The target was a DUF1877 family protein.

Target sequence: MGVTYDYFRAPDVEAASRALDSPRDSSMADFDAVAAKWVDPAVVLGKLVALIRDEPWNVDLAPLELCGDGAATEERLVCGLGQDLRDTLAGVDDNRTSELARGWAAVEELATVSDPVGDLVVDLIGLARRARAARDHLYVLMSL

Starting minibinder sequence: MSKKEAARVARRFIEEFKQHVSEEEVQKVVDAGDKAKLKQMQAMLPTLRDDATQGYEQAEPDPDLDREMKEFKKAVLRSMVLILKN

Folding the sequences together gives this model.
Amino acid sequence: MGVTYDYFRAPDVEAASRALDSPRDSSMADFDAVAAKWVDPAVVLGKLVALIRDEPWNVDLAPLELCGDGAATEERLVCGLGQDLRDTLAGVDDNRTSELARGWAAVEELATVSDPVGDLVVDLIGLARRARAARDHLYVLMSL
Amino acid sequence: MSKKEAARVARRFIEEFKQHVSEEEVQKVVDAGDKAKLKQMQAMLPTLRDDATQGYEQAEPDPDLDREMKEFKKAVLRSMVLILKN
């Protein structure tokens, strides 16, 4: 059983941190979320951000911020992803999604993934658009 | 890759984690104030975790390896938290 990533939106850190109050298999039940098993935020999501911005990847493109003192247990961690990342994803024109999916599928970390990553690109952009419209922020739940 | 080889690969990456980005190693870099090294360590963690996990998933069942992987994943999380705090 590998590490899983759930990207979700919430109005603030307190709301996002409630993901840790629920049992592991229901942590996302009350959230608008995208399950993205292979997508580590700093490296893999960061490489998508690099493609969107037409920049070389670096670890600061998807900065992670711990969500206060209650952001972690021994097996789970919630981090905020920052408004710049939300707005970068939310601002992608629909006509770019196929090209972005193609480029993202080619990164080393996704080379062995058999599932279509194009659906993930659409889902993550959609999540970011809903977050921006609601004045929510984006978060990631990392579960061991 | 054979199932015995997969177990050796998993243990190799666990050992590389311990040598380079364990909580003790991260704390030394934090104490030195080396922000560039912390960024390098942050980028290493998911790669080492994923490579060790890949070997583990291909290995034959082994209760000792199961325990090692459980502790390794917790240790990776502790290192990640320490990096993100600094």

All structures and binding outcomes described here were predicted by computation, not measured.

## Round 1: Lys73 and Lys74

The substitutions p.Lys73Ala and p.Lys74Ile changed binder helix 4. Lys73 had hydrogen-bonded to the backbone of target Met1 and touched target Leu144, while Lys74 had formed a salt bridge with target Glu74. Predicted binding was much weaker, so the starting design remained the parent, the best design so far. The variant could not be placed reliably, perhaps because neither new side chain could supply those polar interactions.

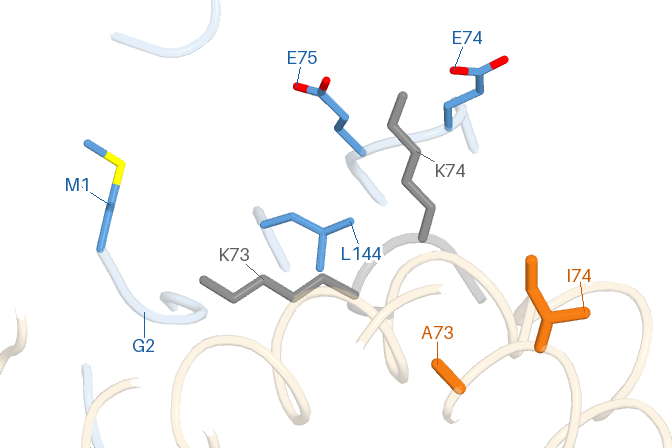
Substitutions p.Lys73Ala and p.Lys74Ile are overlaid on the parent's pose, with old side chains gray, new ones orange, and target residues, including Met1, Glu74 and Leu144, blue. In every panel, a dashed line is a polar contact in that particular model; only those that persist from model to model count as bonds in the text.

## Round 2: Pro46 and Lys85

In helix 3, p.Pro46Val replaced a proline resting against target Asp40; in helix 4, p.Lys85Arg replaced a lysine touching target Leu66. The pair was predicted to weaken binding greatly and was dropped. No dependable complex emerged to show which change was responsible.

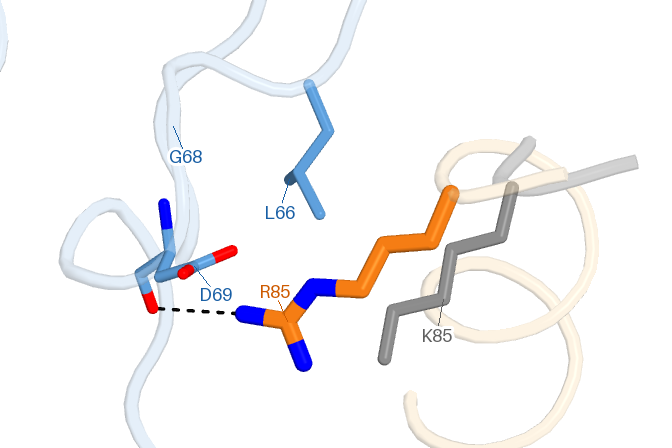
Substitution p.Lys85Arg is shown beside target Leu66, Gly68 and Asp69.

## Round 3: Asp50 and Gln54

The substitutions p.Asp50Gly and p.Gln54Lys altered helix 3 residues that had no persistent contact with the target. Predicted binding was stronger, and the variant became the parent. Lys54 formed a salt bridge with target Glu108, and binder Lys74 gained one with target Glu75, although binder Lys39 lost its packing against target Asp60. Gly50 found no lasting partner. Removing an acid and adding a base probably suited this acidic surface.

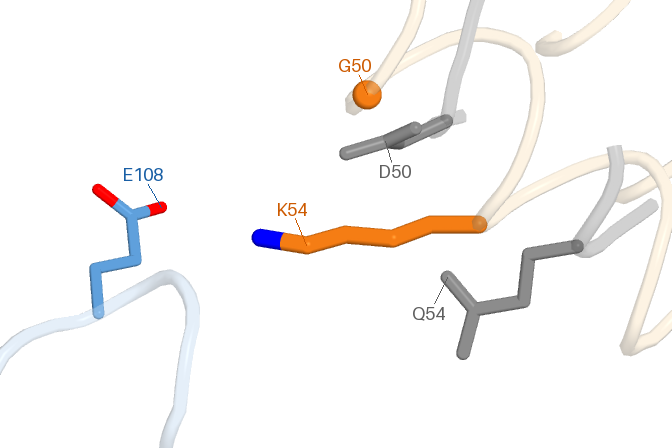
Substitutions p.Gln54Lys and p.Asp50Gly appear with target Glu108.

## Round 4: Ala43

Ala43 in binder helix 3 had touched target Val59 before p.Ala43Pro. The predicted effect was positive, and the substitution was carried forward. Pro43 lay against target Trp57, while binder Leu77 exchanged its contact with target Leu77 for one with target Arg76. Proline rings often stack well on aromatic side chains, which may explain the gain.

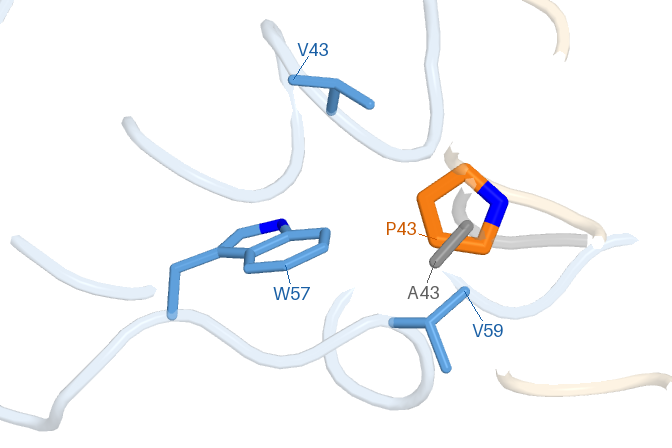
Substitution p.Ala43Pro is shown with target Val43, Trp57 and Val59.

## Round 5: Leu84

The substitution p.Leu84Arg replaced a helix 4 leucine nestled against target Leu64 and Leu66. Predicted binding was far weaker, and the parent was kept. The binder adopted a different pose, with Arg84 against target Ala72 and Leu77. The original nonpolar patch probably could not accommodate a charge.

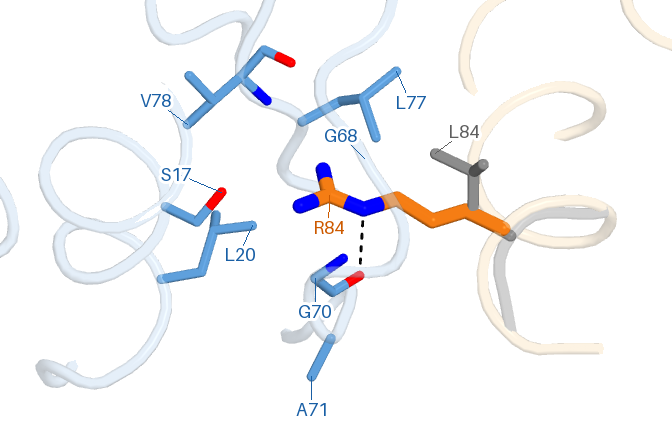
Substitution p.Leu84Arg appears near target Leu20, Ala71 and Leu77, with the parent overlaid on the variant's pose.

## Round 6: Arg49 and Leu77

This round combined p.Arg49Lys in helix 3 with p.Leu77Lys in helix 4. Arg49 had touched target Val3 and hydrogen-bonded to target Tyr5; binder Leu77 had contacted target Glu75, Arg76 and Leu144. The predicted effect was strongly negative, and neither substitution was retained.

In a shifted pose, Lys49 touched target Val3 and Leu144, hydrogen-bonding to the latter's backbone instead of Tyr5. Lys77 bonded to the backbone of target Gly70 and Thr73. Binder Gln42, Pro43 and Pro46 all lost their former partners, suggesting that the new hydrogen bonds came at the expense of helix 3's fit.

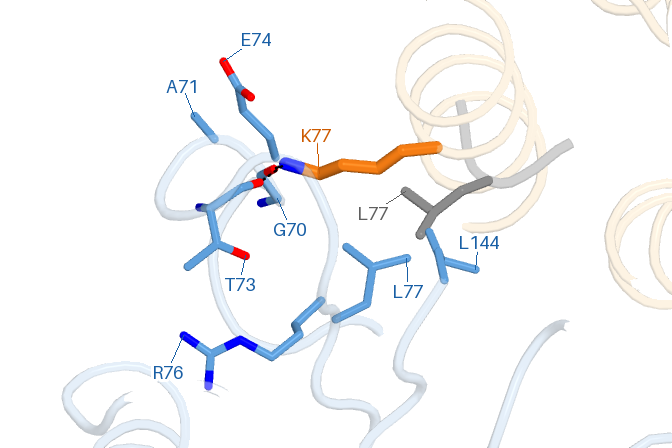
Substitution p.Leu77Lys is shown among target Gly70, Thr73, Glu74, Leu77 and Leu144.

## Round 7: Arg67 and Leu84

Helix 4 received p.Arg67Glu and p.Leu84Ile. Arg67 had lacked a regular target partner, whereas Leu84 had contacted target Leu64 and Leu66. Together they were predicted to weaken binding sharply, so the parent stood. Ile84 kept both contacts and added target Glu65, and Glu67 made no stable contact, so the contacts did not explain the loss. Isoleucine's different branching or the added negative charge may have contributed.

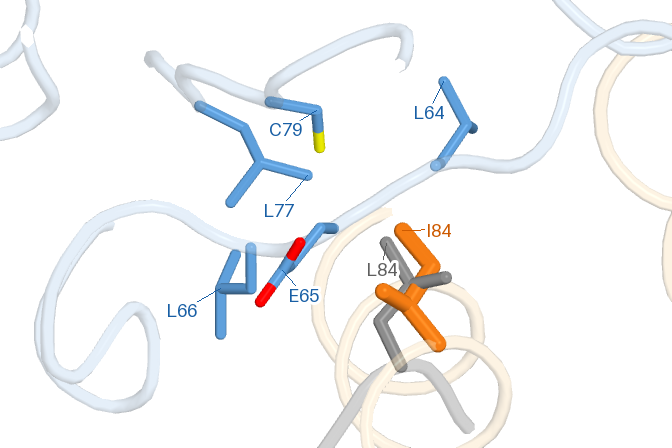
Substitution p.Leu84Ile appears beside target Leu64, Glu65 and Leu66.

## Round 8: Lys39 and Pro43

The substitutions p.Lys39Tyr and p.Pro43Tyr changed helix 3, where Lys39 had touched target Val59 and formed a salt bridge with target Asp60, and Pro43 had met target Trp57. Predicted binding was much weaker, and the variant was set aside. Its position on the target was uncertain; the lost charge and the added bulk were both plausible causes.

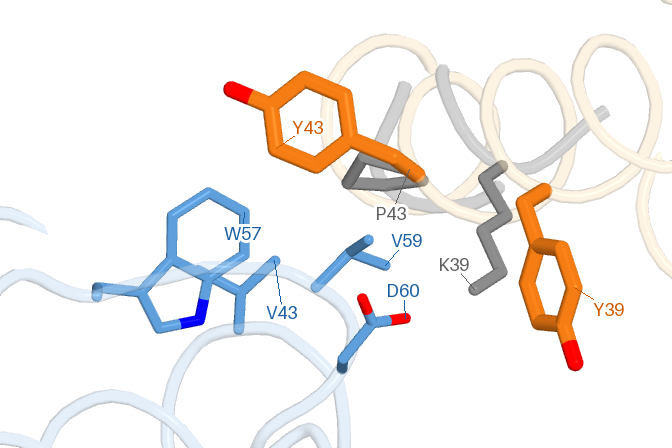
Substitutions p.Pro43Tyr and p.Lys39Tyr are shown with target Val43, Trp57, Val59 and Asp60.

## Round 9: Lys39 and Leu77

Next came p.Lys39Ile and p.Leu77Val. The lysine had engaged target Val59 and Asp60, and the leucine target Glu75, Arg76 and Leu144. The predicted effect was large and negative, leaving the parent in place. Ile39 still touched Val59 but could not pair with Asp60. Val77 traded Arg76 for target Glu74 and Leu77, and binder Lys74 lost its bridge to Glu75. The missing charge pairs may have outweighed the new packing.

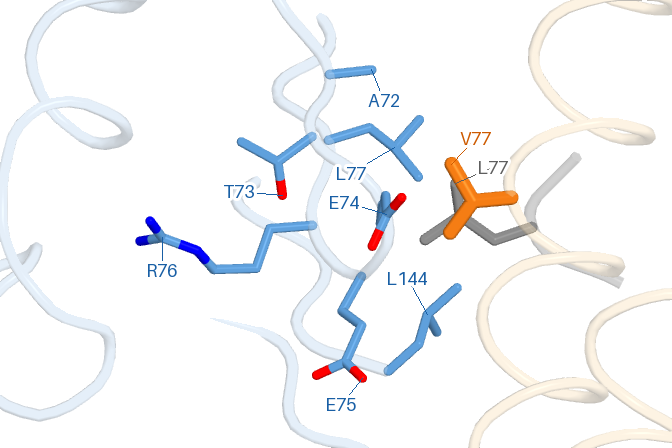
Substitution p.Leu77Val appears among target Glu74, Glu75, Arg76, Leu77 and Leu144.

## Round 10: Leu77 and Val81

In helix 4, p.Leu77Arg replaced the leucine beside target Glu75, Arg76 and Leu144, and p.Val81Phe replaced a valine touching target Leu77. These changes were predicted to weaken binding severely and were discarded. No trustworthy pose was obtained, though the larger side chains may have crowded this face of the helix.

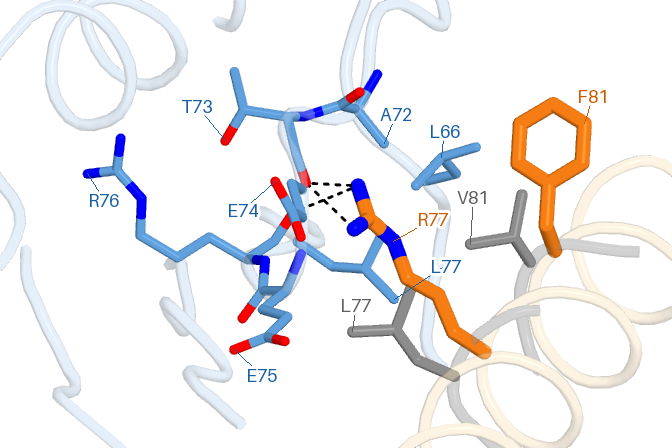
Substitutions p.Leu77Arg and p.Val81Phe are shown near target Leu66, Glu75, Arg76 and Leu77.

## Round 11: Val29

The substitution p.Val29Ile enlarged a helix 2 residue with no consistent target contact. Predicted binding was essentially unchanged, and the parent was kept. Ile29 also stayed clear of the target, which probably explained why this conservative change mattered little.

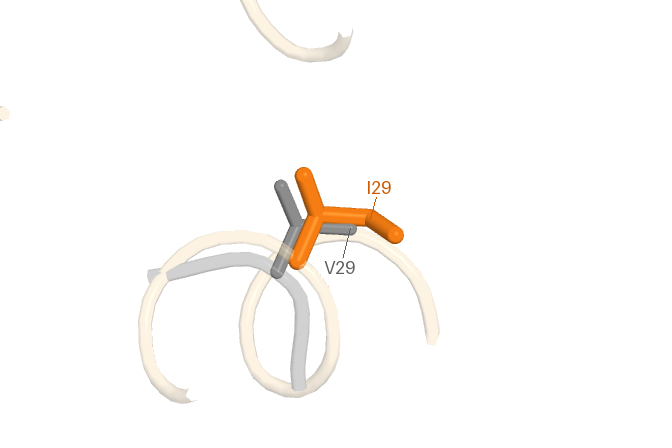
Substitution p.Val29Ile is shown with no target residue near enough to draw.

## Round 12: Lys39 and Lys54

Helix 3 received p.Lys39Phe and p.Lys54Arg. Lys39 had contacted target Val59 and Asp60, while Lys54 no longer held a stable target contact in this parent. Predicted binding was far weaker, and both were dropped. The complex could not be modelled with confidence, but as in rounds 8 and 9, the charge that paired with Asp60 was gone and may have been missed.

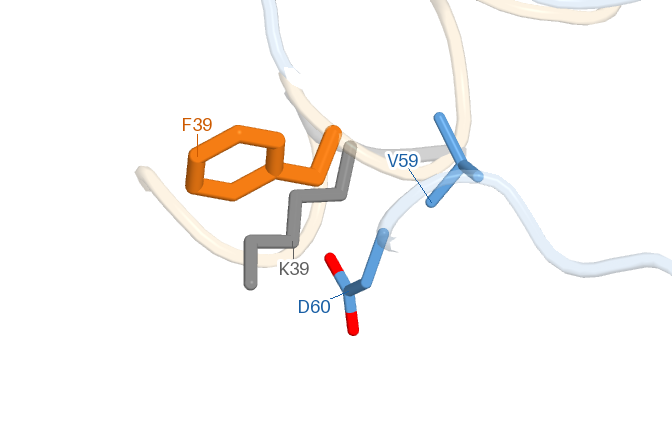
Substitution p.Lys39Phe appears beside target Val59 and Asp60.

## Round 13: Lys54

Made alone, p.Lys54Ser shortened the same helix 3 lysine, which had no lasting target partner. The predicted effect was strongly negative, so lysine stayed. The variant had no reliable placement, and the parent's contacts offered no explanation. Longer-range attraction to the acidic region around target Glu108 was one possible role for the lysine.

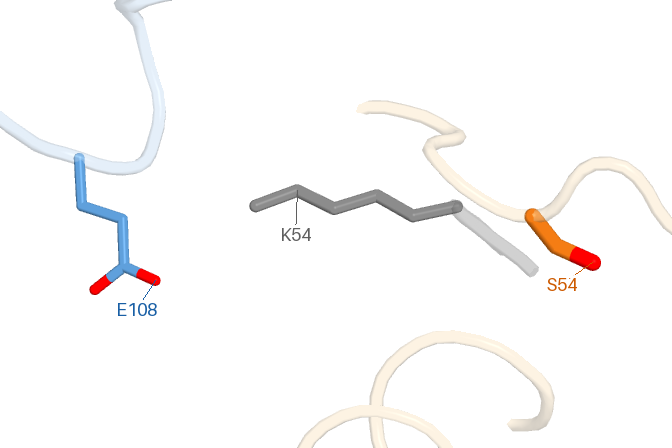
Substitution p.Lys54Ser is overlaid on the parent's pose, with target Glu108.

## Round 14: Pro46 and Arg49

This round paired p.Pro46Phe with p.Arg49Leu in helix 3. Pro46 had rested on target Asp40, and Arg49 had touched target Val3 and hydrogen-bonded to target Tyr5. The pair was predicted to strengthen binding, making this variant the parent.

Phe46 reached across target Asp40, Pro41, Ala42, Leu64 and Met142, while Leu49 met target Val3 and Leu144. Binder Thr53 and Lys54 settled against target Trp38, and Lys54 hydrogen-bonded to the backbone of target Glu109. Broader nonpolar packing probably outweighed the losses, which included the hydrogen bonds to target Tyr5 and Met1. Neither substitution could be credited alone.

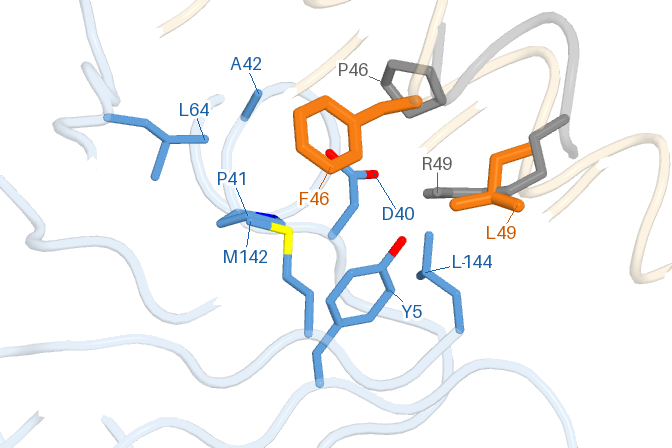
Substitutions p.Pro46Phe and p.Arg49Leu are shown with target Tyr5, Asp40, Pro41, Ala42, Leu64, Met142 and Leu144.

## Round 15: Phe46 and Gly50

The substitution p.Phe46Ser replaced the ring lying between target Asp40, Pro41, Ala42, Leu64 and Met142, and p.Gly50Ala replaced a glycine that grazed target Trp38. Predicted binding was weaker, and the parent was retained. Ser46 only hydrogen-bonded to Asp40, and Ala50 had no regular partner. Binder Lys54 lost its bond to target Glu109, and binder Glu57 its salt bridge with target Lys37. The serine's hydrogen bond probably could not replace the ring's packing.

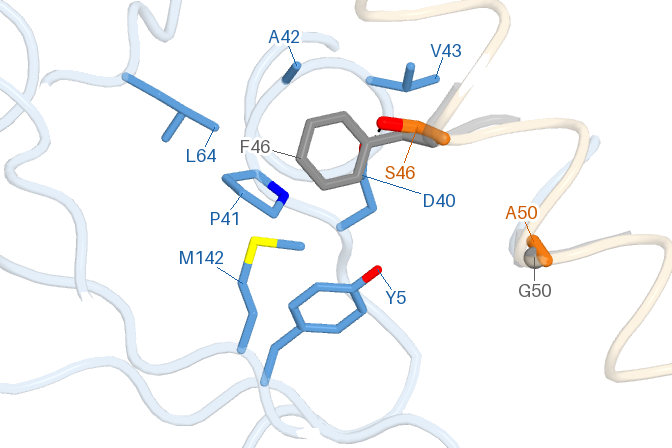
Substitutions p.Phe46Ser and p.Gly50Ala appear with target Asp40, Pro41, Ala42, Leu64 and Met142.

## Round 16: Phe46 and Leu84

Here p.Phe46Tyr added a hydroxyl to that same ring, and p.Leu84Phe enlarged the residue touching target Leu64 and Leu66. The predicted effect was negative, and neither was adopted. Tyr46 lost Leu64 but kept the ring's other partners, while Phe84 added target Leu77, Cys79 and Met142. The cost of burying a hydroxyl, or crowding between the enlarged residues, may have outweighed the extra contacts.

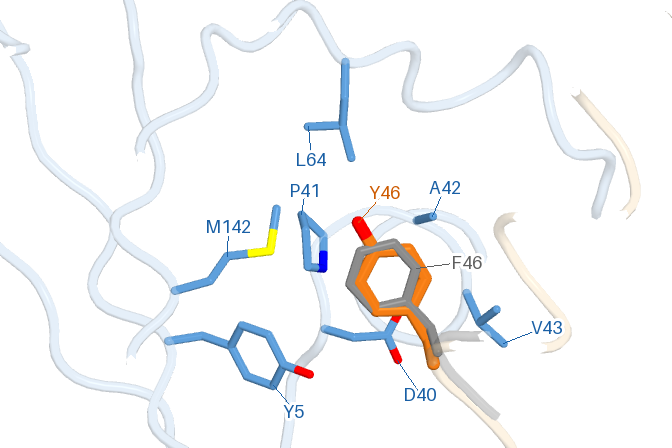
Substitution p.Phe46Tyr is shown among target Asp40, Pro41, Ala42, Leu64 and Met142.

## Round 17: Val21 and Arg67

The substitutions p.Val21Leu in helix 1 and p.Arg67Lys in helix 4 replaced residues without sustained target contacts. The predicted effect was roughly neutral, so the parent stood. Neither new residue engaged the target, although binder Phe46 gained contact with target Tyr5. Preserving side-chain character away from the interface probably made both changes tolerable.

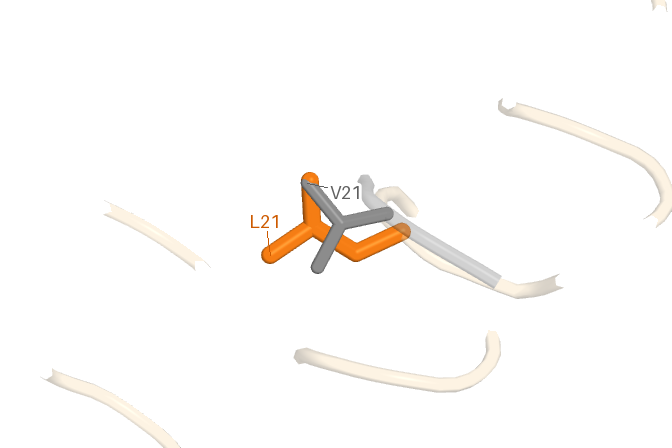
Substitution p.Val21Leu appears with no target residue within drawing range.

## Round 18: Gln42 and Lys74

In helix 3, p.Gln42Leu replaced a glutamine that brushed target Ala42 and Leu64; in helix 4, p.Lys74Arg replaced the lysine paired with target Glu74. Predicted binding stayed about the same, and the parent was kept. Leu42 rested on Leu64, and Arg74 formed salt bridges with target Glu74 and Glu75. The preserved charge may explain the tolerance, but the added contacts brought no evident benefit.

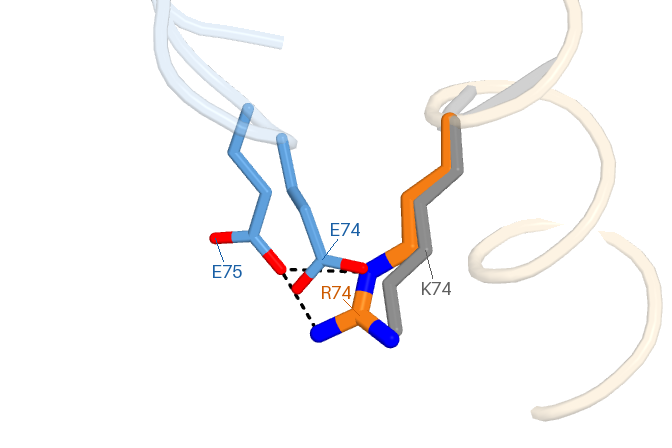
Substitution p.Lys74Arg is shown beside target Glu74 and Glu75.

## The resulting design

The best design came from round 14 and carried p.Ala43Pro, p.Pro46Phe, p.Arg49Leu, p.Asp50Gly and p.Gln54Lys. Its interface was modelled with confidence, and its predicted binding was far stronger than that of the starting design.

Final sequence: MSKKEAARVARRFIEEFKQHVSEEEVQKVVDAGDKAKLKQMQPMLFTLLGDATKGYEQAEPDPDLDREMKEFKKAVLRSMVLILKN

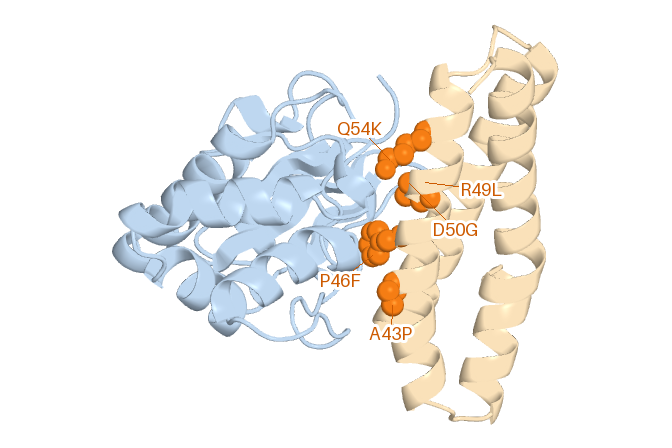
The whole final complex shows the target in pale blue and the binder in pale orange, with side chains that differ from the start as orange spheres.

The predictions favored a nonpolar face on binder helices 3 and 4. On helix 3, this meant proline at 43 against target Trp57 and Val59, phenylalanine at 46 among target Pro41, Leu64 and Met142, and leucine at 49 beside target Val3 and Leu144. On helix 4, binder Leu77, Met80, Val81 and Leu84 supplied moderately sized hydrophobic side chains to cover target Leu64, Leu66, Leu77, Met142 and Leu144.

Around that face, the predictions favored positive charge: lysine at binder position 39 for target Asp60, lysine at 54 near target Trp38 and Glu109, and lysine or arginine at 74 for target Glu74. The clearest changes to avoid, each tested alone, were arginine at binder position 84 and serine at 54. Paired substitutions gave less direct evidence against removing the lysines at 39, 73 and 74, placing a positive charge at 77, replacing Phe46 with serine or tyrosine, and reshaping the nonpolar side chains at 77, 81 and 84.